# Reading an antibody interface with acyl carrier protein

The starting design is an antibody Fv set against a helical, largely acidic face of a bacterial acyl carrier protein. Binding effects and structures here all come from computer prediction, with no laboratory testing. Residues are numbered sequentially along each chain, not by an antibody scheme.

Target: MGTEILAIRVKRVISEVLGVPEYEVTDEAIFVEDLGADSLDIVELVMALEEEFDHDVPENSLADLRTVGDVVNYLTSHKDSL

Starting design: VH: QVQLQESGPGLVKPSETLSLTCTVSGGSVTEFKVLWGWIRQPPGKGLEWIGSIINAETTYYNPSLKSRVTISVDTSKNQFSLKMNSMTAADTAVYYCARLRVLPSSLVPGGVTIAVDYWGQGTLVTVSS VL: QSALTQPPSVSGAPGQRVAISCTGSSANSLSGKDVHWYQQLPRTAPKLLIYGNTKRPSGVPDRFSGSQSGTSASLVITGLQPEDEADYFCQSFERRRTRVVFGTGTKVTVL

The predicted pose of the binder on its target:
């Protein structure tokens, strides 16, 4: 799966779950500070990404996933399991 | 196995503040995908959700009670607590602490639902002058 | 005030089938929402009986089943046993308001 297609899919899921327009979902956007996610939103987002990509996100990886770009990079590095 | 135990006074005077604590064993109050909450049941009546806390930081409250309810977490003791101000006779009930699990919706792809998967044994709180 | 509506009581003889309905209102529609069910035996805390409309936690007998048909949900008990005499509550979750909503409760009596 190409990195550009993966990034488009990730950003669409984030837009749908958080209810923000796709143009606000930039690589630099911070889920909490920029996109307004609270703790339940983060859980919902993680569960939606796990379902979309059929990939479990380990709890210990969550601290490293602060921005949209962090999620795209994480999923790109796990491309073989996608 | 998760176990929940309520503690606190069984009798509260009108206008005073109820303070209850729930001790959690077999799990962590900071567990991902879990909320910790309070639910009450007046004698012979139905269940009413009071509120819940997730990640020791974000709280959600029943709008009818929000003005007088505070839920908090003490992570060092693995406990969460309920504080309810301005108690009246109408607040007499069994109070349950509870674990609420975030689950995938079976109806809406990508959606979530919440169910209560563990209940404390309940503590009767009577408001009497 | 947006509690889900349940019949106050239902009854059946041992071995029979009983069904409990759970309906929303215009303010709290069940359309697109999962429904969960709890059993409360006399003088005990509730316990999770059915979740996600149809799923049984480990240890719940298969004579308990749930379904959902748009604006209404149902809990069915087949092969009714004396130990099934209890109160039963449905519950939904309103994501937009982040609110847990219980039904009014149904007492099941075994004749």
């Amino acid at each position: 799966m190409g990195t550009e297609i993966l990034a488009i899919r990730v950003k669409r899921v984030i837009s749908e779950v958080l209810g923000v327009p796709e143009y606000e979902v930039t690589d630099e956007a911070i889920f909490v500070e920029d996109l307004g996610a609270d703790s339940l939103d983060i859980v919902e987002l993680v569960m939606a990404l796990e379902e979309e990509f059929d990939h479990d996100v380990p709890e210990n990886s969550l601290a490293d996933l602060r921005t949209v770009g962090d999620v795209v990079n994480y999923l790109t590095s796990h491309k073989d399991s996608l | 196995q998760v176990q929940l135990q309520e503690s606190g006074p069984g009798l509260v005077k009108p206008s005073e503040t109820l303070s209850l604590t729930c001790t959690v064993s077999g799990g962590s109050v900071t567990e991902f995908k879990v909320l910790w909450g309070w639910i009450r049941q007046p004698p012979g009546k139905g269940l009413e959700w009071i509120g819940s806390i997730i990640n020791a930081e974000t709280t959600y409250y029943n709008p009818s009670l929000k003005s007088r309810v505070t839920i908090s977490v003490d992570t060092s003791k693995n406990q969460f607590s309920l504080k309810m101000n301005s108690m009246t006779a109408a607040d007499t009930a069994v109070y349950y602490c509870a674990r609420l699990r975030v689950l995938p919706s079976s109806l809406v792809p990508g959606g979530v639902t919440i169910a209560v998967d563990y209940w404390g044994q309940g503590t009767l709180v009577t408001v009497s002058s | 005030q947006s509690a889900l509506t349940q019949p106050p009581s239902v009854s059946g003889a041992p071995g029979q089938r009983v069904a409990i309905s759970c309906t929303g209102s215009s303010a709290n529609s069940l359309s697109g929402k999962d429904v969960h069910w709890y059993q409360q035996l006399p003088r005990t805390a509730p316990k999770l009986l059915i979740y996600g409309n149809t799923k049984r936690p480990s240890g719940v007998p298969d004579r308990f089943s749930g379904s959902q048909s748009g604006t209404s949900a149902s809990l069915v008990i087949t092969g009714l046993q004396p130990e099934d005499e209890a109160d039963y509550f449905c519950q939904s979750f309103e994501r937009r308001r982040t609110r847990v909503v219980f039904g009014t409760g149904t007492k099941v009596t075994v004749l």

In CDR-H1, VH F32 and K33 lie over target V43 and its neighbors. CDR-H2 meets target D38, S39 and L40, while CDR-H3 covers target M47. From CDR-L3, VL R95 pairs with target D41 and E44. Each mutant is built from, and compared with, the best design so far: the incumbent.

## 1. VH I54→T + VL F93→Q

VH I54 rests against target S39 and L40, and VL F93 grazes L40. What happens when both turn polar?

The calculation strongly disfavors the mutant. Neither new residue keeps a steady contact, and the antibody adopts a different pose. Losing nonpolar cover around target L40 may be responsible, though the mutations cannot be judged separately.

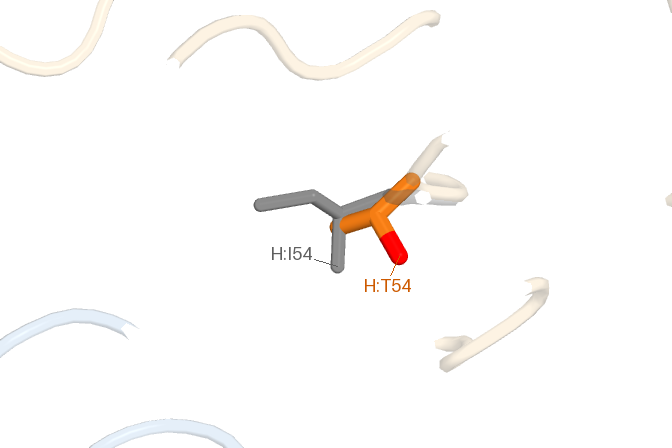
VH I54→T, with the old binder laid onto the new pose and no target residue near enough to draw; close-ups show old side chains gray, new ones orange and target residues blue. Only one of the repeated predictions is pictured each time, with dashes for its possible hydrogen bonds; the discussion ignores those that don't recur across predictions.

## 2. VH P109→R

VH P109, in CDR-H3, has no stable contact with the target. What does a long, positive side chain do here?

It outperforms proline in silico, and this mutant becomes the incumbent. VH R109 forms a salt bridge with target E52, probably helping by reaching an acid that proline cannot use.

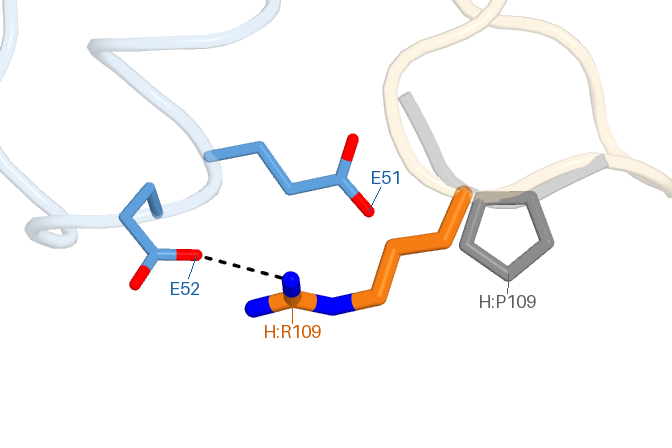
VH P109→R beside target E51 and E52.

## 3. VH L103→F

VH L103, also in CDR-H3, only brushes target M47. Does an aromatic ring change matters?

The score is essentially level, so leucine stays. Phenylalanine makes the same glancing contact, suggesting that this position lies at the margin of the interface.

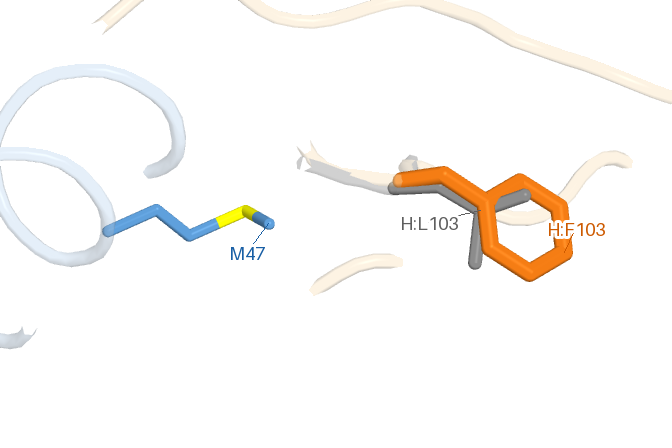
VH L103→F near target M47.

## 4. VH F32→L

VH F32 sits against target V43, V46, E59 and L62. How does a smaller hydrophobic residue compare?

Leucine is inferior by the score. It still meets target E59 and L62, with a backbone hydrogen bond to E59, but leaves both valines. VH K33 also loses target M47, and VH E31 comes close to the like charge of target E59. Leucine is probably too small to span the patch.

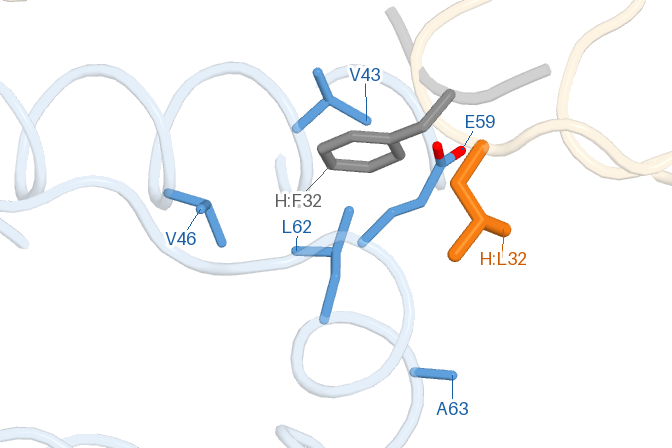
VH F32→L among target V43, V46, E59, L62 and A63.

## 5. VH F32→Y + VH V112→Y

VH F32 covers that same patch, while VH V112 in CDR-H3 touches target E44 and M47. What follows from tyrosine at both?

The pair is expected to hurt badly. VH Y32 gains a backbone hydrogen bond to target E59 but loses V46, and VH Y112 trades target M47 for L40. The VH R109 salt bridge disappears, as does some packing by VH I54 and VL R95. Added bulk may unsettle the fit, but either tyrosine could be responsible.

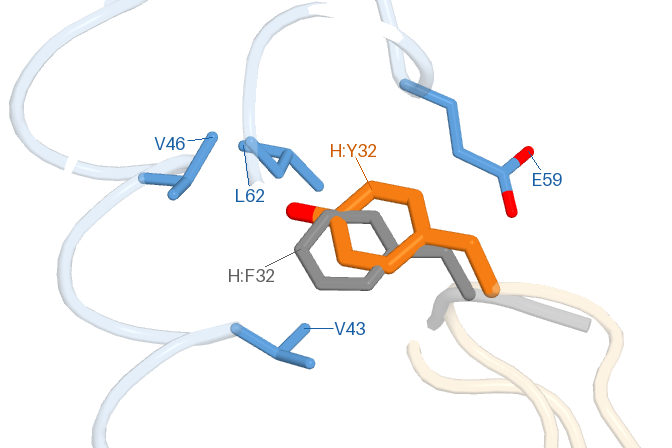
VH F32→Y with target V43, V46, E59 and L62.

## 6. VH K33→Q

VH K33 lies across target V43 and M47 and forms a salt bridge with E50. How does a neutral, polar side chain fare?

It underperforms by a wide margin in silico. Glutamine retains the packing but not the salt bridge, which suggests that the charge matters. Elsewhere, VH F32 shifts from target L62 to A63, and VH R109 and G110 lose their bonds to target E52 and E51.

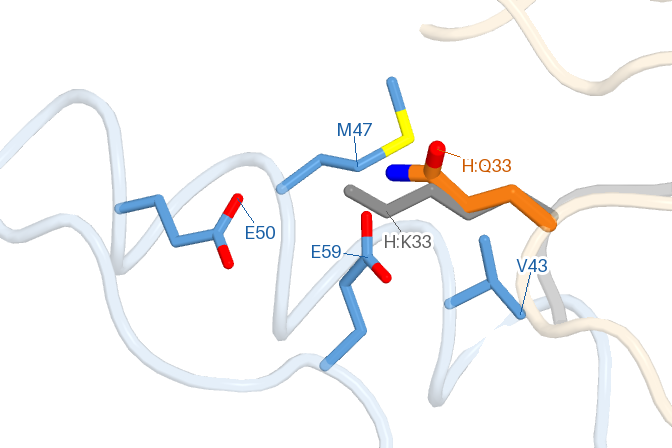
VH K33→Q with target V43, M47, E50 and E59.

## 7. VH F32→G

The ring of VH F32 spans target V43, V46, E59 and L62. What if there is no side chain at all?

Glycine is heavily disfavored by the calculation. Only a backbone hydrogen bond to target E59 is left here. In CDR-H2, VH I54 lets go of target S39 and L40, and VH T58 moves its packing from target D38 to S39. The ring seems to help seat the neighboring loop too.

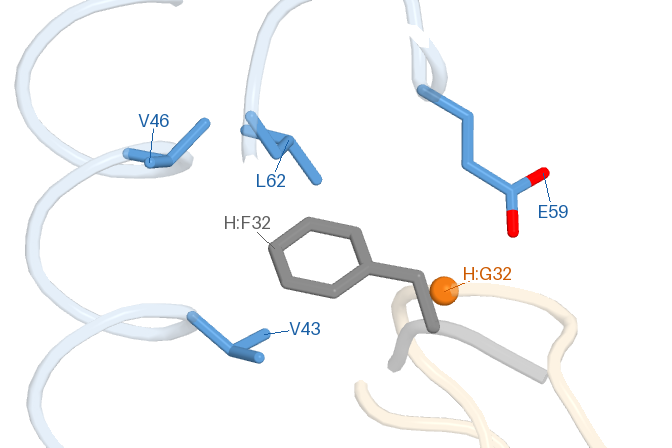
VH F32→G facing target V43, V46, E59 and L62.

## 8. VH R109→P + VH A115→S

VH R109 pairs with target E52, whereas VH A115 has no steady partner. What comes of restoring proline and adding a serine?

The mutant is inferior by the score. Neither new residue engages the target. VH F32 gains a backbone hydrogen bond, but VH G110 loses its bond to target E51, and VL R95 its packing on target E44. The missing salt bridge is a likely cause, consistent with mutant 2, although serine may contribute.

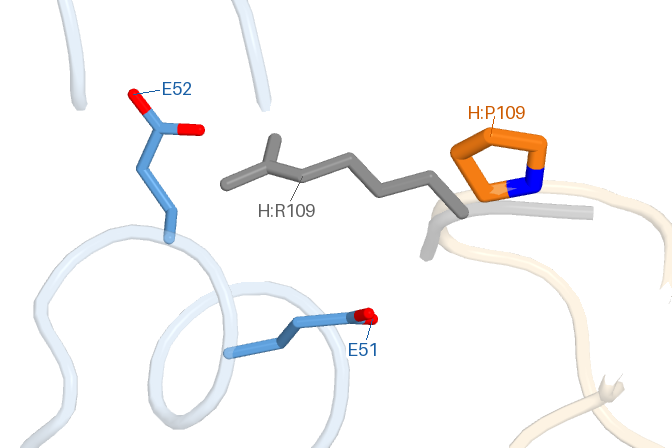
VH R109→P beside target E51 and E52.

## 9. VH T58→N + VH G110→Y

VH T58 touches target D38 and hydrogen-bonds to S39. VH G110 offers just a backbone hydrogen bond to target E51. How do larger residues fare in these two loops?

The calculation favors the pair, making this the new incumbent. VH N58 keeps the threonine's contacts and adds a hydrogen bond to the backbone of target S39. VH Y110 keeps the E51 bond, nestles against target V13, E16, V17, A48, E51 and E52, and hydrogen-bonds to E52. Tyrosine plausibly suits this mix of nonpolar and acidic surface, but the gain cannot be assigned to either mutation alone.

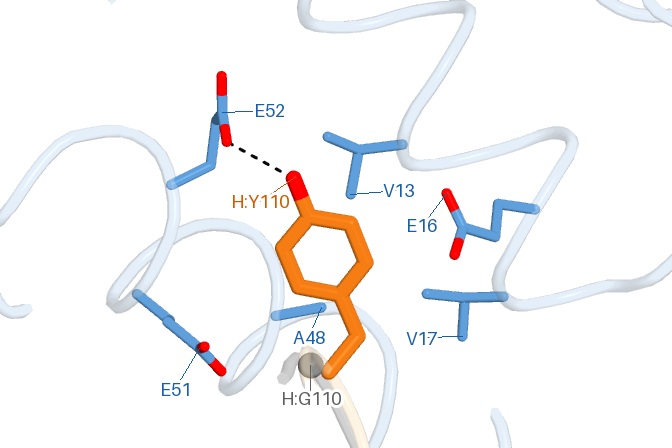
VH G110→Y among target V13, E16, V17, A48, E51 and E52.

## 10. VH K33→L

VH K33 combines packing on target V43 and M47 with a salt bridge to E50. What does a purely hydrophobic residue do?

Leucine is expected to hurt greatly. It preserves the packing, while VH N58 shifts its own from target D38 to S39. As with glutamine, the lost charge pair is the likeliest explanation.

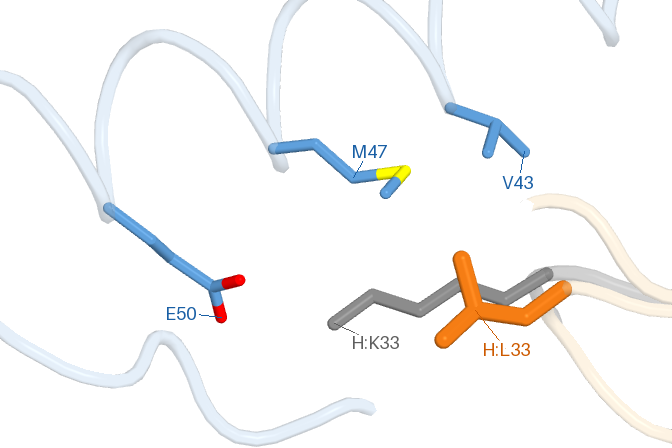
VH K33→L with target V43, M47 and E50.

## 11. VH I54→Y + VH Y110→S

VH I54 contacts target S39 and L40, and VH Y110 covers the patch around target V17 and A48. What if the first grows and the second shrinks?

The mutant is far inferior by the score. VH Y54 exchanges target L40 for V43. VH S110 retains only target A48 and the backbone bond to E51. Reduced packing at either site could explain the drop.

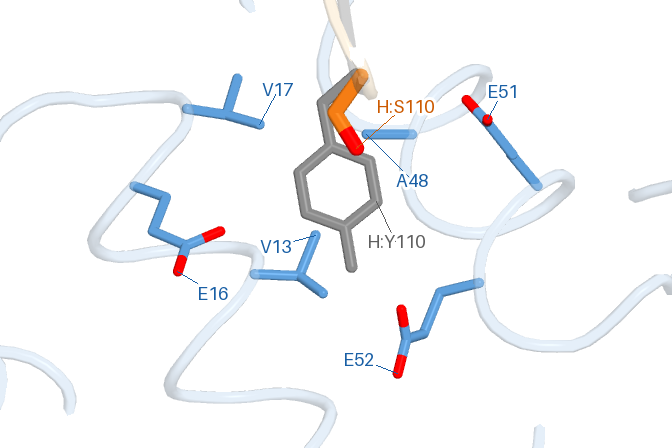
VH Y110→S with target V13, E16, V17, A48, E51 and E52.

## 12. VH N55→L + VH Y110→D

VH N55 skims target S39, while the ring of VH Y110 lies among target valines and glutamates. How do leucine and aspartate compare?

Together they underperform in silico. VH L55 remains peripheral. VH D110 packs only against target A48 and puts negative charge near E16, E51 and E52. Repulsion and lost packing are plausible causes, though leucine's share is unknown.

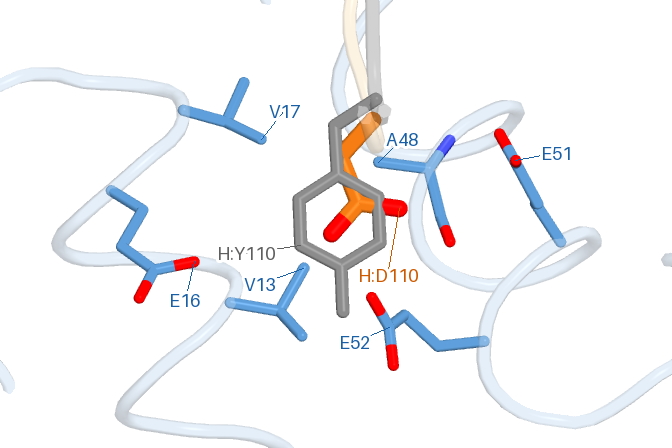
VH Y110→D with target V13, E16, V17, A48, E51 and E52.

## 13. VH K33→I

VH K33 reaches over target V43 and M47 to E50. Does a β-branched side chain behave differently from leucine?

Isoleucine is also disfavored by the calculation, though less severely. It touches only target V43 and, again, cannot pair with E50. VH F32 swaps target V46 for I42, and VH N55 gains a hydrogen bond to target S39. The contacts do not clearly explain the milder penalty.

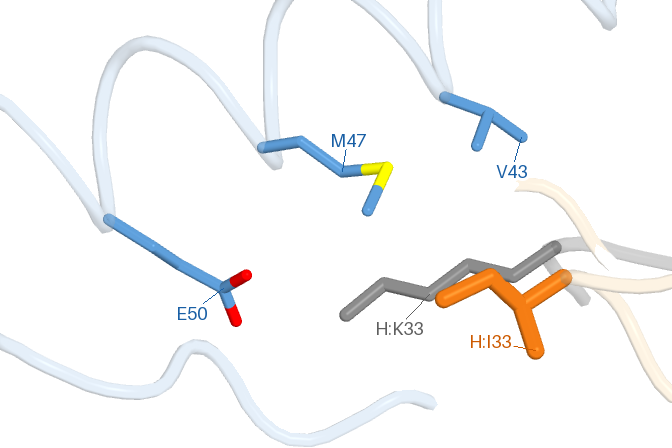
VH K33→I with target V43, M47 and E50.

## 14. VH L103→F

VH L103 still just grazes target M47. Does phenylalanine act differently now that the incumbent carries VH N58 and Y110?

No appreciable change is predicted, and leucine is kept. The ring again makes only fleeting contact with target M47.

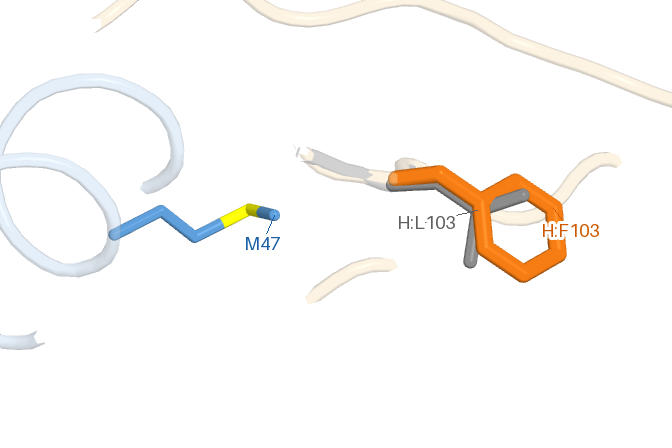
VH L103→F near target M47.

## 15. VH V102→I + VL G32→D

VH V102 rests on target V43 and M47, while VL G32 in CDR-L1 has no steady contact. What do an extra carbon and an acid bring?

The mutant roughly ties in silico, so the incumbent stands. VH I102 additionally reaches target L40, and VL D32 finds no partner. An added contact need not improve the prediction.

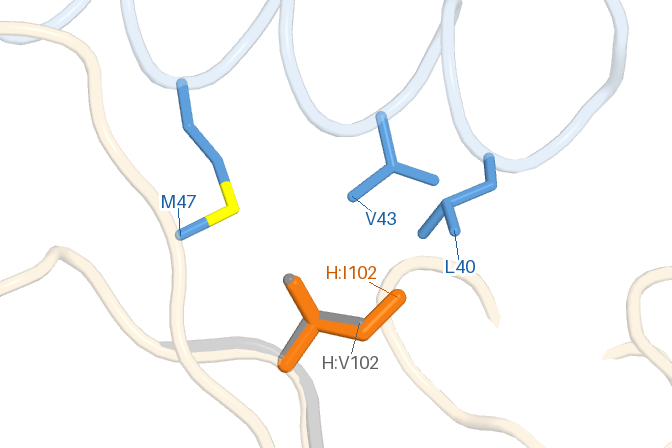
VH V102→I with target L40, V43 and M47.

## What this target asks of a binder

The best design overall is mutant 9, carrying VH T58→N + VH P109→R + VH G110→Y. It is far superior to the start by the score, and its interface is predicted with confidence.

Final design: VH: QVQLQESGPGLVKPSETLSLTCTVSGGSVTEFKVLWGWIRQPPGKGLEWIGSIINAENTYYNPSLKSRVTISVDTSKNQFSLKMNSMTAADTAVYYCARLRVLPSSLVRYGVTIAVDYWGQGTLVTVSS VL: QSALTQPPSVSGAPGQRVAISCTGSSANSLSGKDVHWYQQLPRTAPKLLIYGNTKRPSGVPDRFSGSQSGTSASLVITGLQPEDEADYFCQSFERRRTRVVFGTGTKVTVL

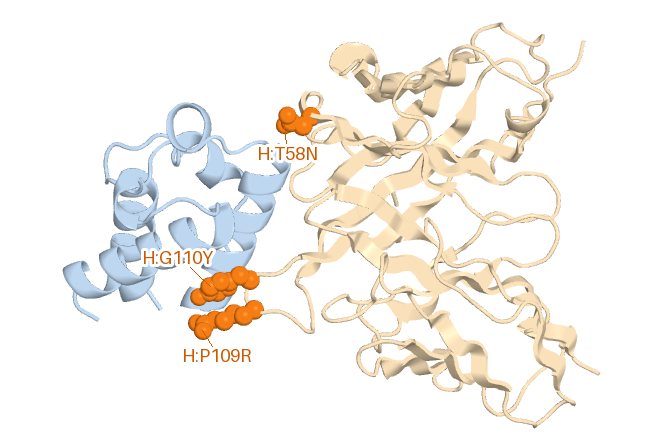
The final complex, with the target pale blue, the binder pale orange and side chains that differ from the start as orange spheres.

The predictions favor nonpolar packing bordered by partners for the target's acids. That means phenylalanine at VH 32 over target V43, V46 and L62, lysine at VH 33 for target E50, and arginine at VH 109 for target E52. They also favor tyrosine at VH 110, against target V13, V17 and A48, together with a hydrogen-bonding asparagine at VH 58 beside target S39.

The modelled interface further rests on aliphatic VH I54, V102 and V112 along target L40, V43 and M47, and on VH Y60 and VL R95 meeting the acids from target D38 to E44, though none of these is tested alone.

The calculations argue against shrinking VH F32 or removing the charge at VH 33. Less directly, from paired mutations, they caution against small or acidic residues at VH 110, polar replacements around target L40, and tyrosine at VH 32, 54 or 112. Extra bulk at the peripheral VH 103 brings no predicted gain.